Substitutions in a minibinder against a bacterial nucleotidyltransferase domain protein

The target was a bacterial polymerase beta nucleotidyltransferase domain-containing protein.

Target sequence: MTPETCGLSQSVIDRICAVFANCPTVERALLYGSRAKGNYHHGSDIDLALEGRGLDETQLLALETQLDDLLLPYCIDLSRLAGIQDEALRDHIRRVGRVFYETQSILPSPLAGPDLSPSDVVGNPPHPSRRSISRP

Starting minibinder sequence: QTLEEILNDAFATYREFTREKIKEFSDASDAVWEFYRLIRRVVNASSLSPLEKRRAKQIALDIFGKEIREEMARLNQ

Here is the predicted structure of the unmutated complex.
């Protein structure tokens, strides 16, 4: 995210992102609304939709408090994307949203397609004692 | 102010939106976003607690998001 695309200084962007970086359940924040669409003015809200497994409303309230403590001259509106039930609004955010923050540790698996086939090739020999059930 | 009073304000906002603005939109997702933005201003200006503000916004979106989608479908017939 750059100042030119959203009308926020890099210092403001960095301070907000630092708050998210201290919350491991925040995997990504999408900027949406007027700043994402480019029709903002100086006092426009900063509209952020957060994503992350394990992110809940209690953490969102804590994040709002931490952002308020930055004393920025902006109103910051946080939503949890998974908590928005209206499909039209979710689609709007997905369609116009721009990545504002993304955690650098978002590698749950090196292989998104788990196809380790060698262990499931049934052609080859099990151990000779494969009849050992838990019965002695 | 109570949650019920704020939801009544949301209903008034919905009526004005459908009368004045909804025809400006060809896409329901854009219309619902604009309505949600208006509702956030109403709710955030209230004296509700932070949790109640979040609840009010979610309730209003659930009710009126559906109504806006249905009204736009009718306008496109």

All structures and binding effects described here were predicted by computation, and none was measured.

The binder substitution K57N, in helix 2, was expected to reduce affinity. K57 had formed a salt bridge with target D77, which neutral asparagine cannot replace, and the mutant could not be placed reliably on the target.

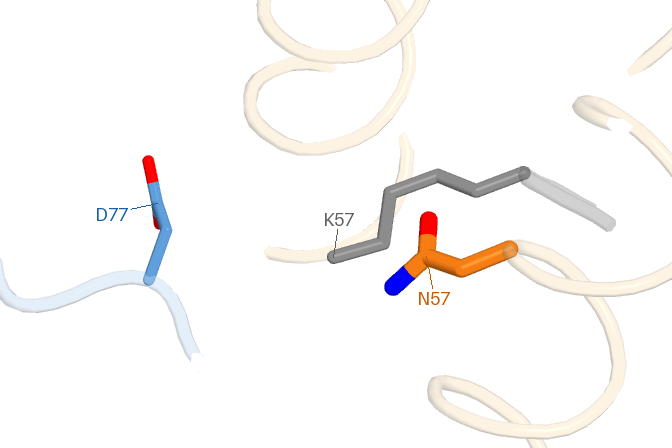
K57N beside target D77, with the old side chain in gray, the new one in orange and the target in blue. Throughout, dashed lines are the polar contacts of just the one model drawn; only those that persist from model to model count as bonds in the text.

W33L/V42Y/R69E was predicted to be very damaging, and gave no dependable complex. In the parent sequence, W33 of helix 1 lay against target Y32, G33, L89 and H92, R69 paired with target D86, and V42 had no stable contact. Losing the aromatic surface or placing an acid near D86 could each have been responsible.

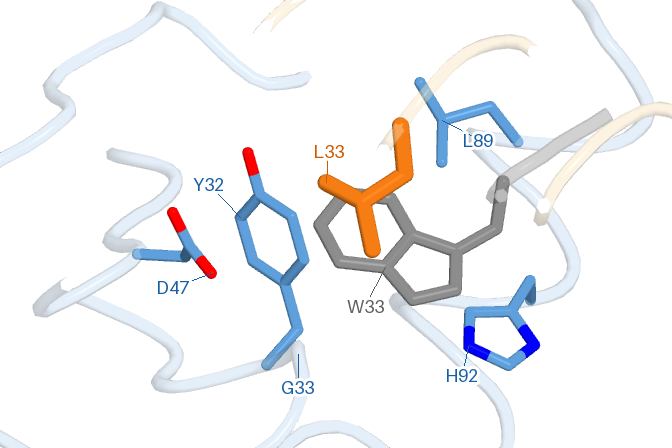
W33L with target Y32, G33, D47, L89 and H92.

With D30N/V32I/R54K, the modelled interaction became much weaker and the binding mode uncertain. R54 in helix 2 had bridged target E57 and E64, rested on L60 and L61, and hydrogen-bonded to the L78 backbone. Lysine probably could not sustain this network, although the mutant also altered D30, paired with target R95, and V32, which touched target A88.

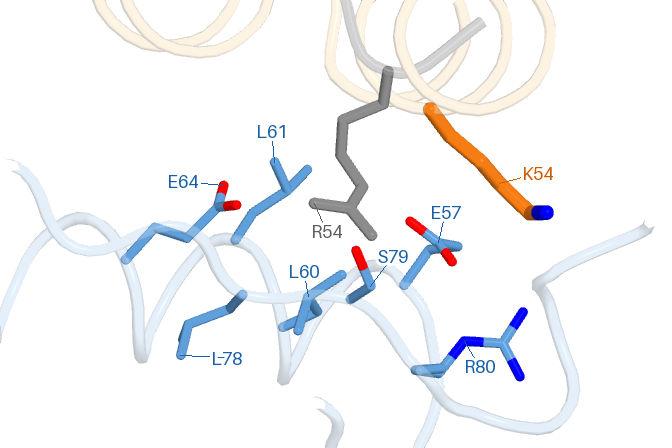
R54K with target E57, L60, L61, E64 and L78.

S29T/L61T was computed to be strongly unfavorable, leaving no reliable placement. Binder S29 had contacted target A88, H92 and R95, and binder L61 had lain against target D86 and L89. Both threonines branch close to the backbone, which may have suited these helical sites poorly.

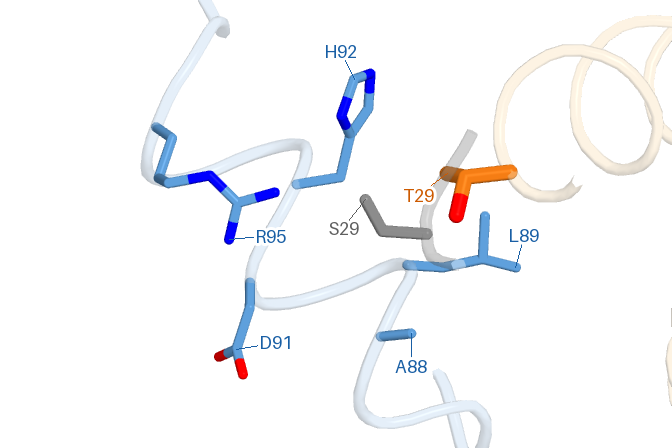
S29T with target A88, H92 and R95.

K21R/S29Y was expected to enhance affinity, and became the parent sequence. R21, like the lysine before it, made no lasting contact. Y29 kept the contact with target H92 but gave up those with A88 and R95. Elsewhere, binder R37 gained a salt bridge to target D45 and binder Q58 a hydrogen bond to the target G83 backbone. These may have outweighed the packing lost around target H92, L89 and D86.

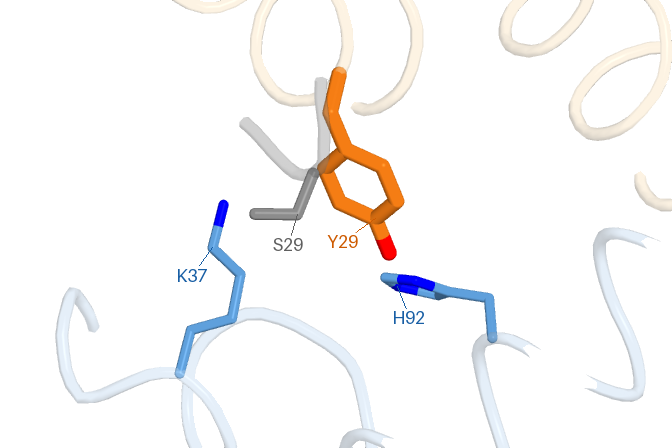
S29Y with target K37 and H92, the old binder superposed on the new pose.

R40I/L51P/Q58V was predicted to be harmful. R40 in helix 1 had formed salt bridges with target D45, D47 and D77, whereas isoleucine only grazed D77. P51 still touched target L61, and V58 exchanged the bond to target G83 for contact with E57. Removing a positive charge from the acidic cluster was a likely cause, though not an isolated one.

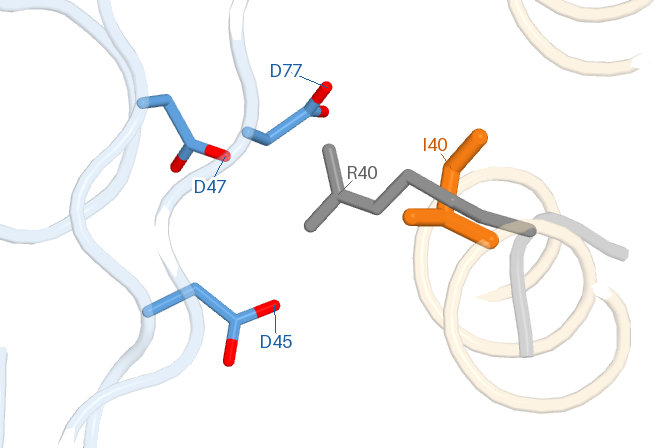
R40I with target D45, D47 and D77.

R54T/R69E was expected to reduce affinity sharply, and no binding mode could be assigned with confidence. The mutant lacked both the arginine that engaged target E57 and E64 and the one that engaged D86, suggesting that helix 2 relied on charge pairing.

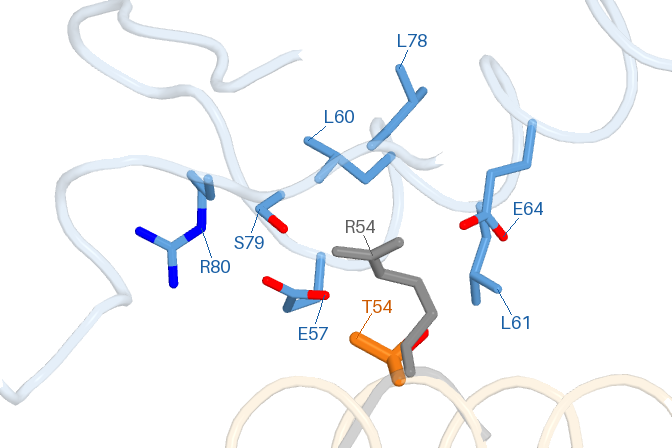
R54T, overlaid on the parent pose, with target E57, L60, L61 and E64.

G65M, in helix 2, made the modelled interaction far weaker. The glycine had sat just within reach of target D86 and L89, and the mutant yielded no trustworthy complex. The helix probably approached the target too closely here to admit a long side chain.

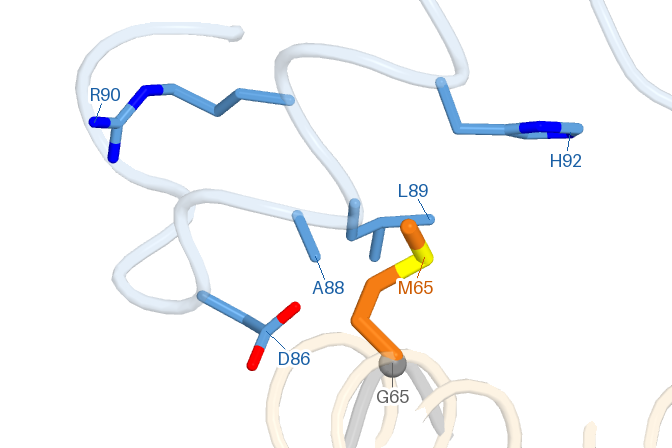
G65M, overlaid on the parent pose, with target D86, A88 and L89.

W33Y/E67K was predicted to be advantageous and was carried forward. W33 had rested against target Y32, G33 and D47, while Y33 both touched D47 and hydrogen-bonded to it. Binder F25 also settled against target A88 and H92, and binder Y29 against target L89. Position 67 had no stable contact in either form, so the tyrosine seemed the likelier contributor, although a charge effect from K67 remained possible.

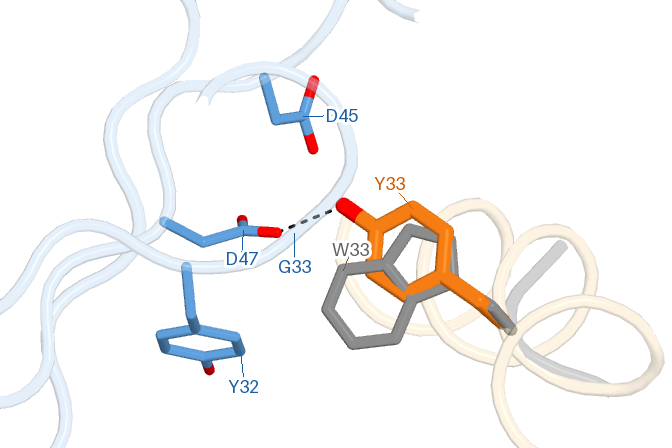
W33Y with target Y32, G33, D45 and D47.

For Y33F/R54H/K57T, the computed effect was highly unfavorable, and the bound arrangement was unresolved. Phenylalanine lacked the hydroxyl for bonding to target D47, while histidine and threonine replaced long cations that had both reached target E64. Any of these losses could have contributed.

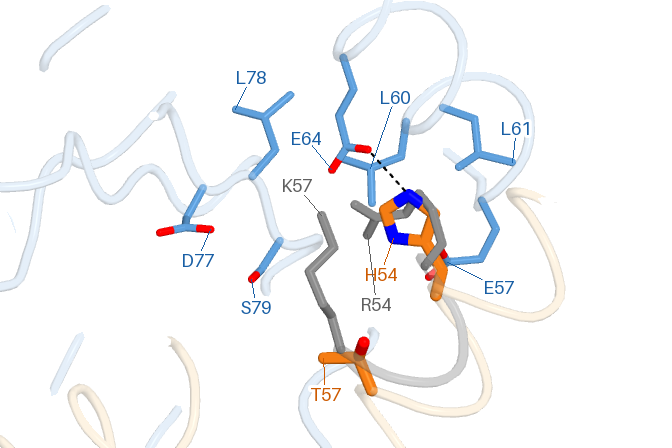
R54H and K57T with target E57, L60, L61, E64 and D77.

V43I, in helix 1, was predicted to be helpful and entered the parent sequence. Neither side chain contacted the target consistently. Binder I22 gained contact with target R95 while binder R37 lost its salt bridge to target D45, so the contacts did not clearly explain the gain.

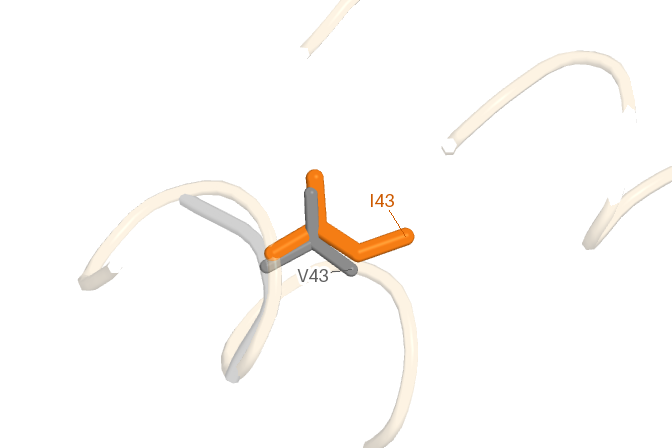
V43I, with no target residue near enough to be drawn.

The modelled interaction weakened with R40H. Histidine still touched target D77 and hydrogen-bonded to it, but the salt bridges to D45, D47 and D77 disappeared, along with some other helix 1 contacts. In line with the earlier isoleucine mutant, this suggested that the acidic cluster called for a long, positively charged side chain.

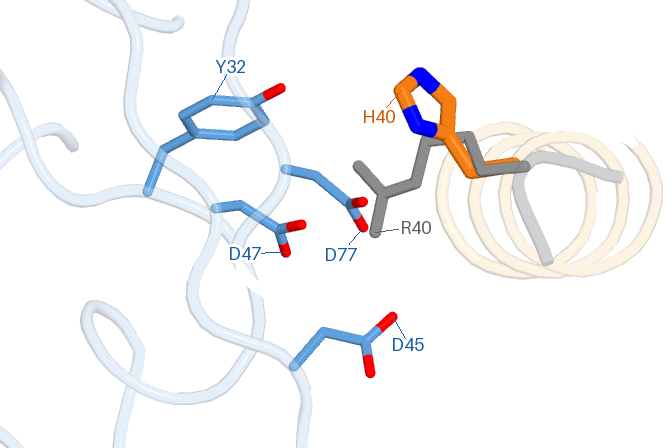
R40H with target Y32, D45, D47 and D77.

F25M/R54F was predicted to be severely damaging. M25 lost the contacts that F25 had made with target A88, L89 and H92. F54 still lay against target L60 and L61 and touched E57, but formed neither the salt bridges nor the backbone hydrogen bond. Nonpolar contact alone seemed insufficient at position 54, although the two substitutions were not separated.

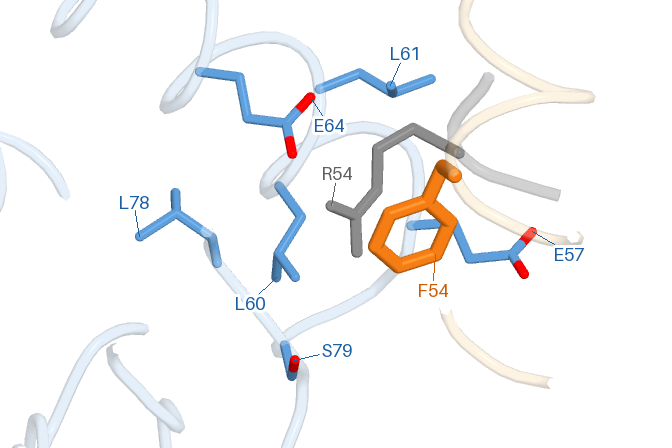
R54F with target E57, L60, L61, E64 and L78.

Y29S/Y33F/D62G was expected to reduce affinity. The binder shifted, with S29 again reaching target A88 and R95, and F33 spreading over target Y32, G33, D47, L89 and H92 without the hydrogen bond to D47. G62 lost contact with target Q85, and binder F25 withdrew from target A88 and L89. The broader packing of F33 apparently did not compensate.

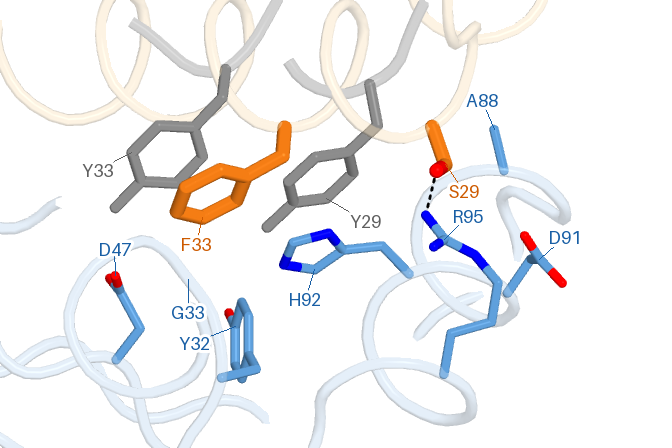
Y33F and Y29S with target Y32, G33, D47, A88, H92 and R95.

A large loss of affinity was expected for I22W/Y29K/L51I, which gave no credible complex. I22 had touched target R95, Y29 had covered target L89 and H92, and L51 had only brushed target L61. Added bulk at position 22 or loss of the ring at 29 might have disturbed the fit of helix 1.

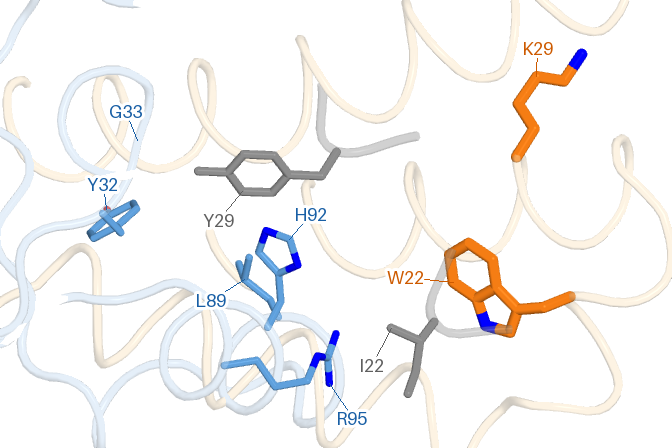
Y29K and I22W, overlaid on the parent pose, with target L89, H92 and R95.

F25M/Y33Q was computed to be markedly unfavorable. Methionine again failed to hold the target patch of A88, L89 and H92, while Q33 lost the bond to target D47 and merely skimmed G33, S34 and K37. New contacts from binder V32 and L61 to target L89 seemed a poor replacement for the two rings.

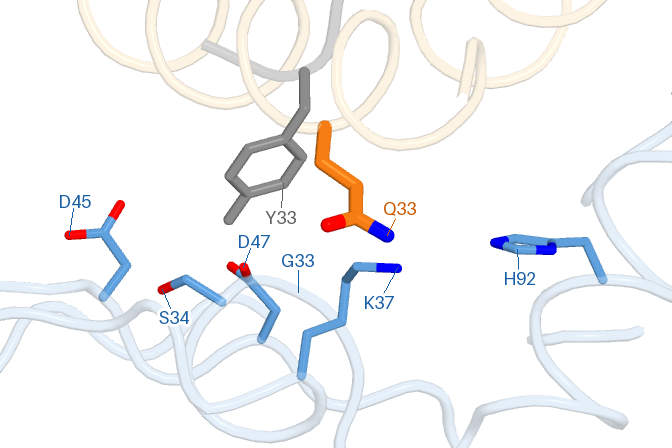
Y33Q with target G33, S34, K37 and D47.

With D9E/I22E/L75R, the modelled interaction became stronger, and this mutant became the parent sequence. E22 kept the contact with target R95 and added a salt bridge to it. Binder S26 gained hydrogen bonds to target K37, although bonds to the target backbone at G43 and G83 were lost. Positions 9 and 75 had no persistent contacts, making the new charge pair a plausible but unproven explanation.

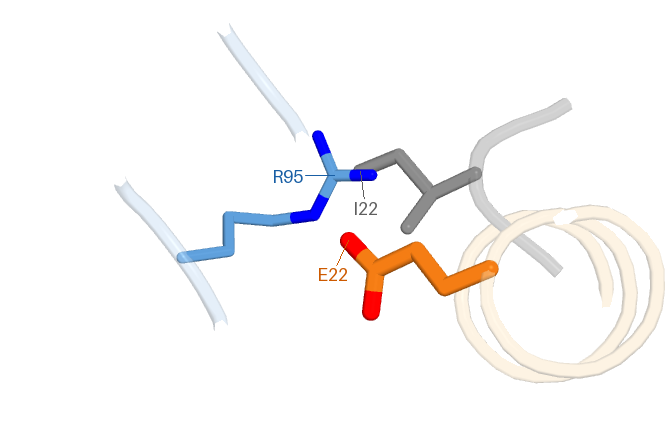
I22E with target R95.

Q58K/R69Y was predicted to be very harmful. K58 still touched target E57 but lost the hydrogen bond to it and brought a like charge near target R80. Y69 abandoned target D86 and A88, and the bonds between binder S26 and target K37 also vanished. Both repulsion and the missing D86 salt bridge may have mattered.

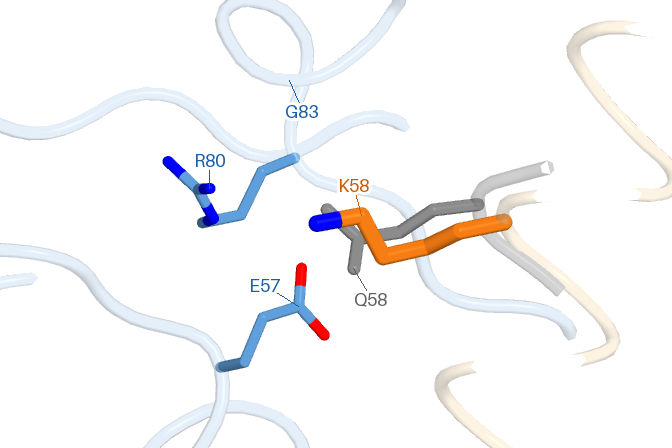
Q58K with target E57, R80 and G83.

Y36Q, in helix 1, was computed to be unfavorable. Y36 had made only marginal contact with target D77, whereas glutamine hydrogen-bonded to target Y32. However, binder E22 lost target R95 and binder F25 lost target A88, suggesting that the local gain came at a cost further along the helix.

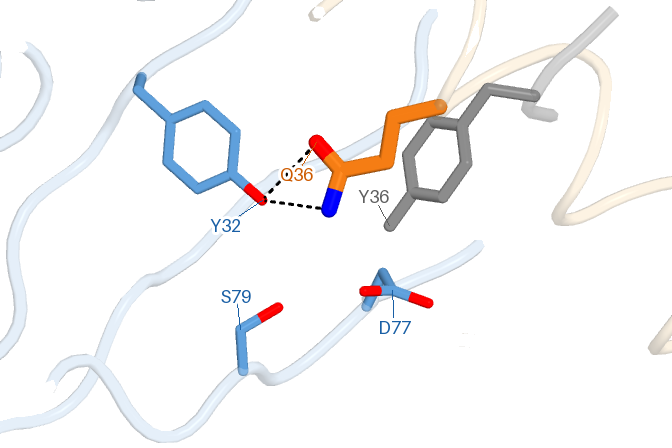
Y36Q with target Y32, D77 and S79.

The best design overall carried D9E/K21R/I22E/S29Y/W33Y/V43I/E67K/L75R, and its modelled interaction was far stronger than that of the starting minibinder.

Final sequence: QTLEEILNEAFATYREFTREREKEFSDAYDAVYEFYRLIRRVINASSLSPLEKRRAKQIALDIFGKKIREEMARRNQ

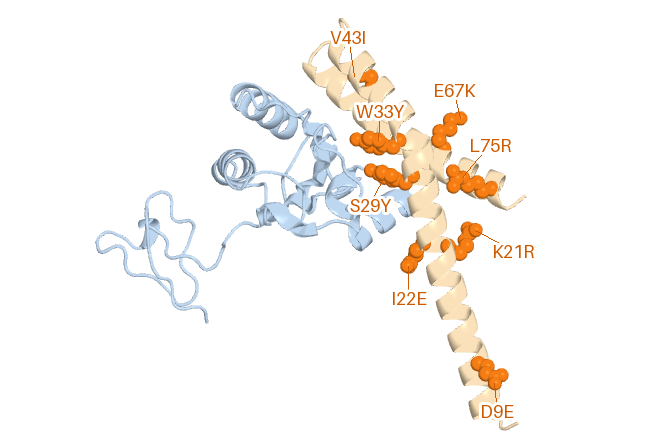
The final complex, with the target in pale blue, the binder in pale orange and the substituted side chains as orange spheres.

Taken together, the predictions favored a binder that met the target's acidic residues with long cations: R40 at target D45, D47 and D77, R54 at target E57 and E64, K57 at target D77 or E64, and R69 at target D86. Single substitutions supported this at positions 40 and 57, whereas the evidence at 54 and 69 came from combined mutants. Along helix 1, they favored aromatic F25 and Y29 over the target patch of A88, L89 and H92, a tyrosine at 33 bonded to target D47, and an acid at 22 facing target R95. Binder Y36 and I43 were also preferred despite having little or no direct contact. They argued against shortening, neutralizing or reversing the interface cations, removing the rings from helix 1, placing a positive charge near target R80, and putting a bulky side chain in place of binder G65.